# Designing a minibinder for an Arthrobacter N-acetyltransferase

Our target is an N-acetyltransferase from Arthrobacter.

Target sequence: MDAGQNGGAGAEAPLRVMNVPERRRYELVEEGAGTIGFTDYRLRPSSNQILLLHTEVNRAYSGRGLGAQLARFALDDAGASGLRIVPLCPYIATYLRTHHEWDHLIDKPATSARPEADPS

Starting binder: QTLQEKELKKAFKEGKKAAKTKKSKKRLVRKIKKFVDKAKTERVKEIAKFYLPKLAKETDDEELVKEILKIFAEQ

Co-folded model of the target and the binder:
């Protein structure tokens, strides 16, 4: 369990993120309120990829770091599942520019190979 | 500008309603790409990037997904 993001927050209803394969998205769920955010995805078995397509968090919950919580969970789950990650979602693409934990898992959408300066 | 945005939104709404085959869905993606290529503002591109992932999620056509990915790679 990753409990490190609760510092500084007030007493609020429990939130968790989970994979919902039936709807092909990760969902941020508040106990009692239901789904308050999600990240849509598409699996590509032929290339062993997950495309992270679109992220939304209910506007009433803005400013609480929930988009980052969703992104981290989705990225961690993809890695644990052995998948390559294609971040089409603007929020997650931006998140990854400053968080490098998953760099080794990231595929570009359809560009040529990276320059040799940083081989992988 | 505002006209491009209105035309793109109309093209997507009409195209998604009408696009029942793999071929017609490819035509829709290519039409959206033309809006991206001719965009005079970033808002037109943002609208296209909102629509294209919806098509990628809903299709079972891997070639369509490849075309969508190429559009994102070119941006």
């Amino acid at each position: 369990m990753d409990a490190g993001q609760n510092g500084g927050a007030g007493a609020e209803a429990p939130l968790r993120v989970m994979n919902v394969p039936e709807r092909r998205r990760y969902e941020l769920v508040e106990e009692g309120a239901g789904t308050i955010g999600f990240t849509d995805y598409r699996l590509r078995p032929s290339s062993n990829q997950i495309l992270l397509l679109h992220t939304e968090v209910n506007r009433a919950y803005s400013g609480r770091g929930l988009g980052a919580q969703l992104a981290r969970f989705a990225l961690d789950d993809a890695g644990a599942s052995g998948l390559r990650i294609v971040p089409l979602c603007p929020y997650i693409a931006t998140y990854l520019r400053t968080h490098h934990e998953w760099d080794h898992l990231i595929d570009k959408p359809a560009t040529s190979a990276r320059p040799e300066a940083d081989p992988s | 500008q505002t006209l491009q945005e209105k035309e793109l939104k109309k093209a997507f709404k009409e195209g998604k309603k009408a696009a029942k085959t793999k071929k017609s869905k490819k035509r829709l993606v290519r039409k959206i790409k033309k809006f991206v290529d001719k965009a005079k503002t970033e808002r037109v591109k943002e609208i296209a990037k909102f629509y294209l992932p919806k098509l990628a999620k809903e299709t079972d056509d891997e070639e369509l997904v490849k075309e969508i990915l190429k559009i994102f790679a070119e941006q």

Every structure and every effect on binding described here comes from computation, not experiment.

## Trial 1: T59E/E62Q

We begin with T59E/E62Q, which is predicted to be severely damaging. In the starting binder, the backbone of loop residue T59 hydrogen-bonds to target R42, while E62, on helix 4, forms salt bridges with target R42 and R44. The variant has no reliable docking position. Neutralizing E62 is a plausible cause, but we cannot separate the two mutations.

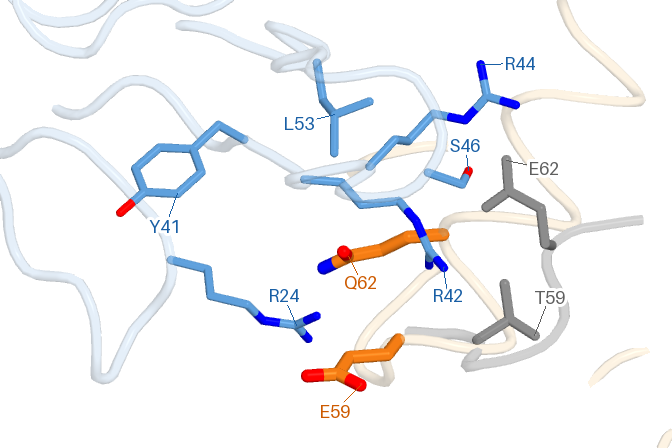
T59E/E62Q laid onto the earlier pose near target R42 and R44, with old side chains gray, new ones orange and target residues blue. Dashes in these pictures mark polar contacts in a single prediction; the text counts only contacts that most of the models share.

## Trial 2: E58Q/A73L

E58Q/A73L ranks worse than the starting design. On helix 3, E58 has no lasting contact, and glutamine only grazes target R24. On helix 4, A73 rests against target A110, whereas leucine just brushes A110 and T111. Binder P53 gains contact with target L88, but looser packing at 73 may outweigh that.

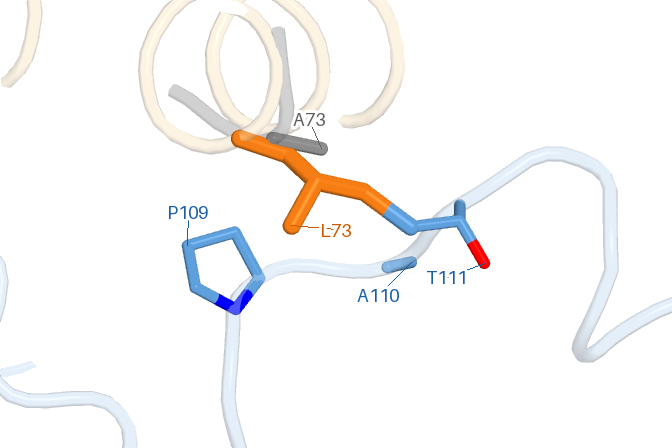
A73L near target P109, A110 and T111, with the old binder laid onto the new pose.

## Trial 3: K66E

K66E is predicted to strengthen binding. The lysine on helix 4 sits at the fringe of target R44, positive beside positive. Glutamate makes a salt bridge there, which probably explains the gain, and binder P53 also settles against target L88. We carry K66E forward.

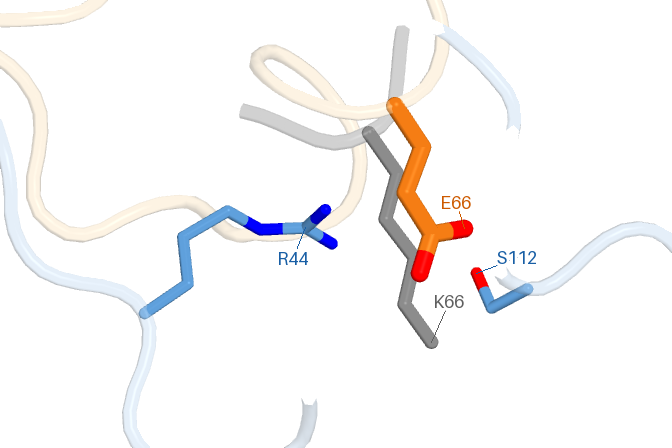
K66E with target R44 and S112.

## Trial 4: A56I

With A56I, predicted binding is essentially unchanged. This helix 3 residue keeps its backbone hydrogen bond to target R42, and isoleucine adds packing against target R42, L51 and L53. There seems to be room for a larger side chain but no reward for it, so alanine stays.

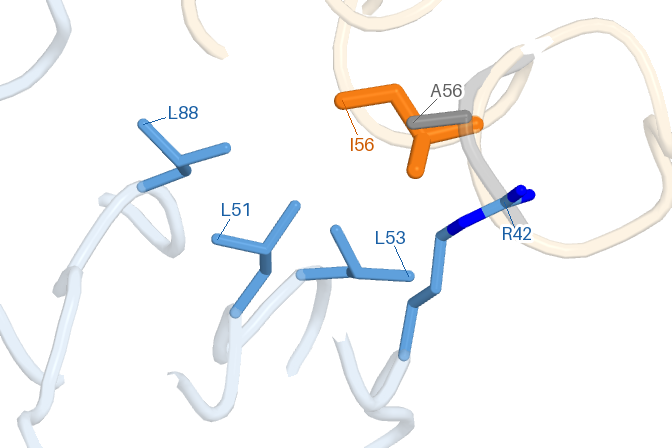
A56I among target R42, L51, L53 and L88.

## Trial 5: L69E

L69E is predicted to be tolerated, ranking about level with the best design so far. The leucine on helix 4 lies against target L51 and L88. Glutamate instead pairs with target R44, touches P109 and A110, and hydrogen-bonds to the A110 backbone. Binder A56 picks up target L53, but binder E66 loses its bridge to R44. We may simply be trading one salt bridge for another, and we keep leucine.

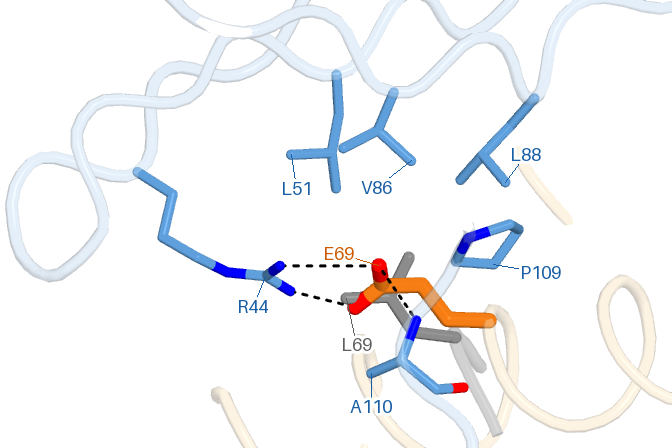
L69E with target R44, L51, L88, P109 and A110.

## Trial 6: V65R

V65R comes out far behind in the prediction. The valine on helix 4 nestles against target R42 and R44, and with arginine in its place the model finds no convincing complex. A long, positive side chain between two arginines likely brings both crowding and repulsion.

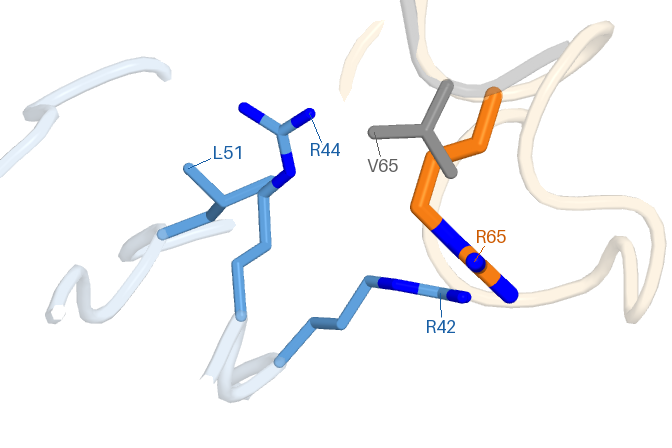
V65R laid onto the earlier pose beside target R42, R44 and L51.

## Trial 7: K57D

For K57D, predicted binding is sharply reduced. Look at how much this helix 3 lysine does: it forms a salt bridge with target D40, hydrogen-bonds to the backbones of target R23 and R24, and lies against R24, D40 and L53. With aspartate, the binder's placement becomes uncertain. Presumably a short acid cannot donate those bonds and is repelled by D40.

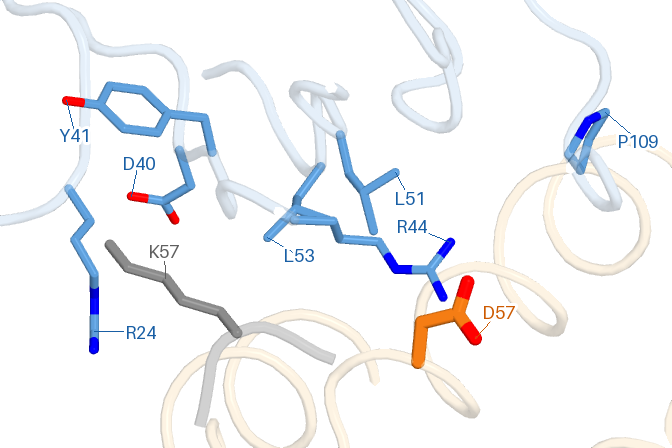
K57D laid onto the earlier pose near target R24, D40 and L53.

## Trial 8: E62D

Next is E62D, which ranks far worse. Glutamate bridges both target R42 and R44; aspartate, one carbon shorter, keeps only R44 and hydrogen-bonds to target S46. The binder shifts, and its F50, P53 and F72 lose their contacts with target H54, L88 and P109, respectively. So reach appears to matter here as well as charge.

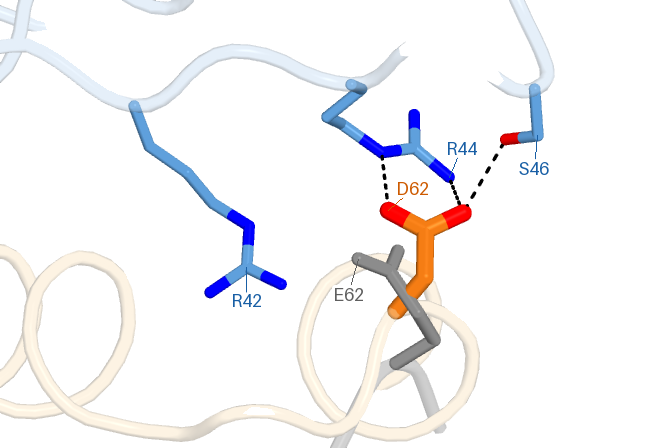
E62D with target R42, R44 and S46.

## Trial 9: F72Y

F72Y leaves predicted binding about where it was. Either ring on helix 4 leans on target L88 and P109, and the added hydroxyl finds no partner on the target. Binder P53 slips away from L88 at no evident net cost. We do not take the tyrosine forward.

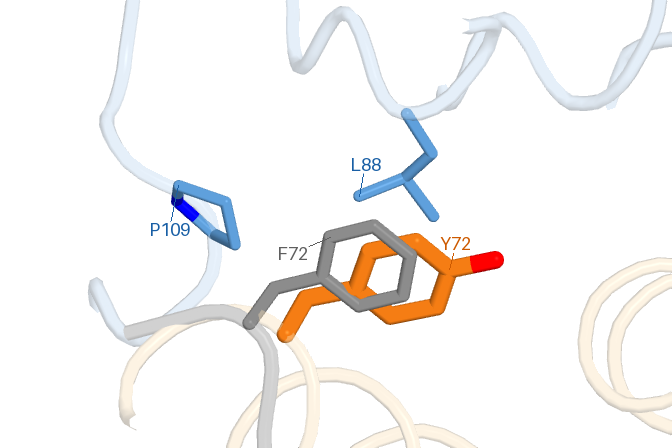
F72Y against target L88 and P109.

## Trial 10: E62V

E62V is predicted to weaken binding greatly. Valine cannot replace the glutamate's salt bridges to target R42 and R44, and no dependable pose emerges. A nonpolar side chain suits nearby binder position 65, but this spot seems to need an acid.

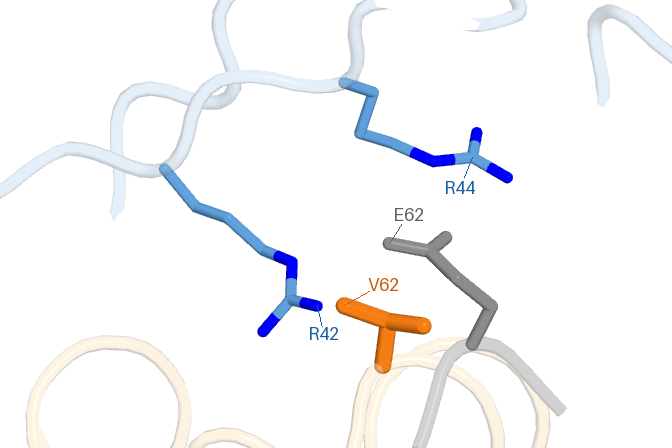
E62V laid onto the earlier pose beside target R42 and R44.

## Trial 11: P53F/F72A

The pair P53F/F72A comes out ahead in the prediction. On helix 3, phenylalanine meets the same target residues as proline, L53 and L88. At binder position 72, alanine gives up the ring's packing on target L88 and P109, retaining only a faint touch of L88. The contacts alone do not explain the gain. Removing a proline may help the helix, but neither mutation is tested alone. Both join K66E in the best design so far.

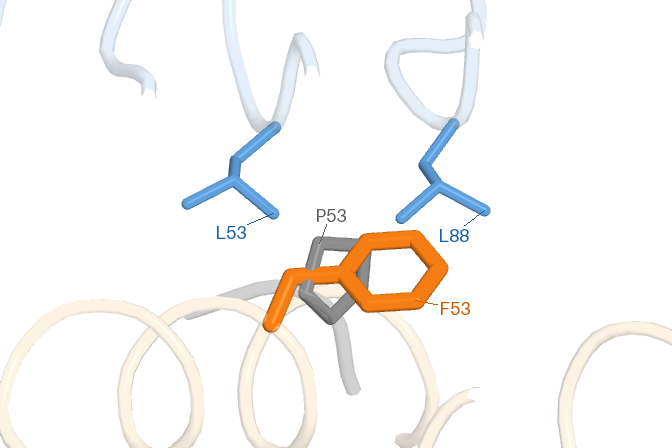
P53F beside target L53 and L88.

## Trial 12: E58A

E58A is predicted to be tolerated, with no real gain or loss. The glutamate only skims target R24, and alanine makes no persistent contact. This side chain appears to contribute little, and we leave it as glutamate.

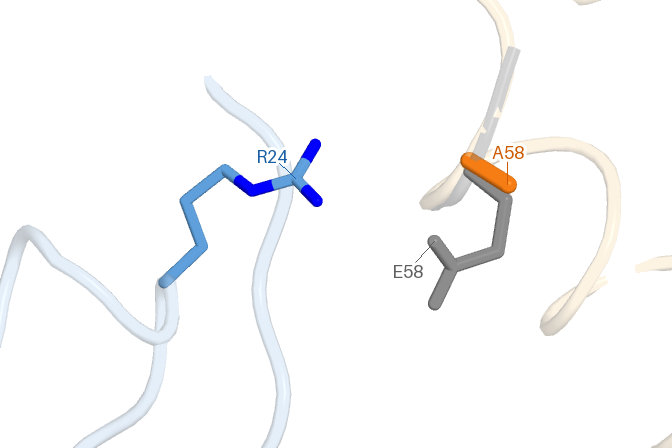
E58A near target R24.

## Trial 13: E62I

With E62I, the design ranks much worse. Both salt bridges, to target R42 and R44, disappear, and isoleucine finds nothing in their place. Binder K57 also loses a hydrogen bond to the backbone of target R24, and binder V65 loses contact with R44. That suggests E62 helps hold its neighbors against the target.

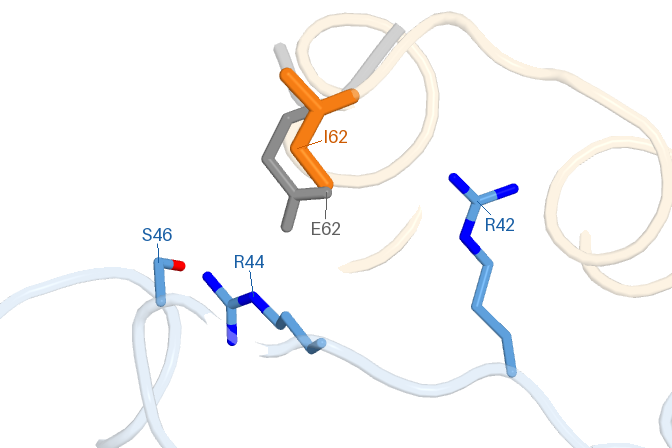
E62I near target R42, R44 and S46.

## Trial 14: K57R/A73K

K57R/A73K is predicted to weaken binding. Arginine preserves the salt bridge to target D40 and the hydrogen bond to the backbone of target R23. But it loses the lysine's packing on target R24 and the side-chain bond to that backbone, and brings its charge close to R24's own. Lysine at 73 keeps the contact with target A110 and adds T111. Repulsion at 57 is a reasonable suspect, though either mutation could contribute.

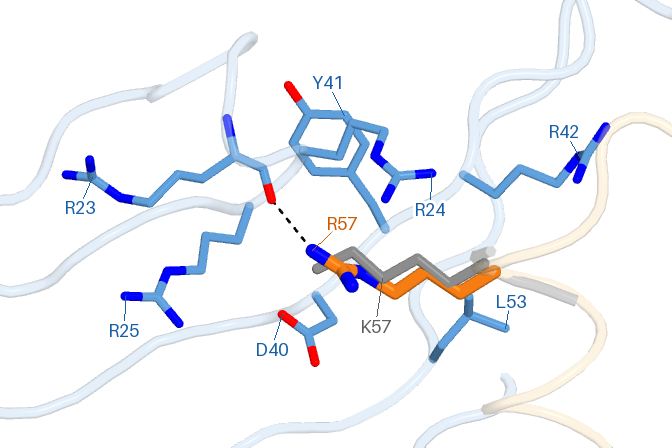
K57R among target R23, R24, D40 and L53.

## Trial 15: F53N

F53N is predicted to be advantageous. The binder's phenylalanine offers only packing, against target L53 and L88. Asparagine still touches L53 and now hydrogen-bonds to the backbones of both leucines, the likely source of the gain. Notice that even hydrophobic residues have polar backbone atoms, which a small amide can reach. N53 is carried forward.

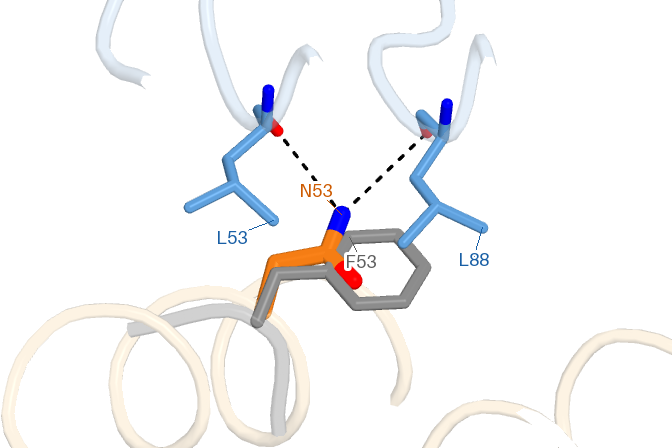
F53N with target L53 and L88.

## Trial 16: F12Y/K26R

Predicted binding is about the same after F12Y/K26R. These conservative mutations lie on binder helices 1 and 2, and neither position engages the target before or after. The best design so far stays as it is.

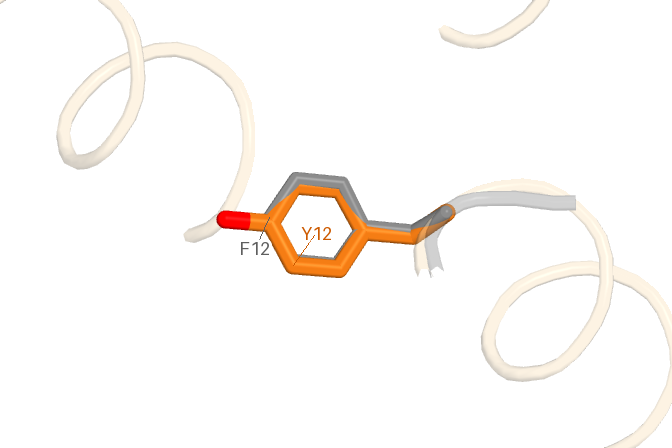
F12Y, with no target residue close enough to be drawn.

## Trial 17: A56V/L69Y

A56V/L69Y comes out behind in the prediction. Valine keeps the backbone hydrogen bond to target R42 and adds packing on target R42 and L53. Tyrosine hydrogen-bonds to target Q49 and touches V86 and P109, but abandons the leucine's contacts with R44, L51 and L88. Binder E62 also loses its bridge to R44. Since isoleucine is tolerated at 56, the bulky tyrosine is the likelier cause, although it is not tested alone.

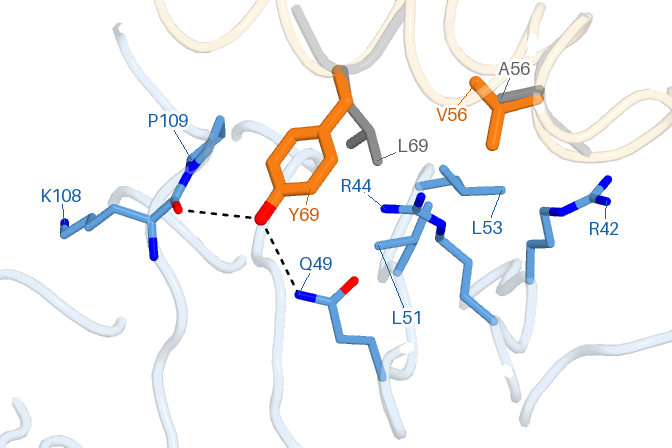
A56V/L69Y near target R42, R44, Q49, L51, L53 and P109.

## What this target wants from a binder

The best design overall comes from trial 15 and carries P53N/K66E/F72A relative to the start. It ranks far better than the starting binder, and its interface is modelled with confidence.

Final binder: QTLQEKELKKAFKEGKKAAKTKKSKKRLVRKIKKFVDKAKTERVKEIAKFYLNKLAKETDDEELVEEILKIAAEQ

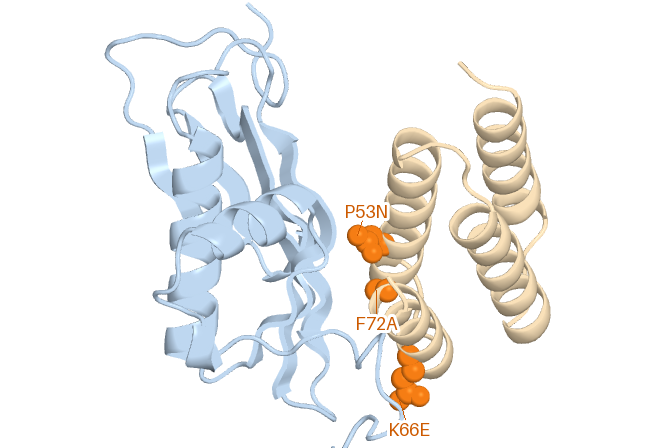
The final complex, with the target pale blue, the binder pale orange and the side chains that differ from the start as orange spheres.

Above all, the predictions favor matching the target's charges with side chains of the right length. Target R42 and R44 call for glutamate at binder position 62, where aspartate, valine and isoleucine all fare far worse, and a second glutamate at 66 helps. Target D40 and the R23 and R24 backbone favor lysine at 57.

Around those anchors, the predictions favor asparagine at binder position 53, bonding to the target backbone, and a compact nonpolar residue such as valine at 65. The binder's backbone at 56 and 59 holds target R42, and its F50, never varied, rests on target H54. Position 56 accepts alanine or isoleucine, 69 accepts leucine or glutamate, and 72 needs no ring when 53 is also changed.

Avoid a positive charge at 65, an acid at 57, and shortening or neutralizing E62. Be cautious, too, with tyrosine at 69, arginine at 57 and larger residues at 73, each of which ranks worse, though only ever alongside another mutation.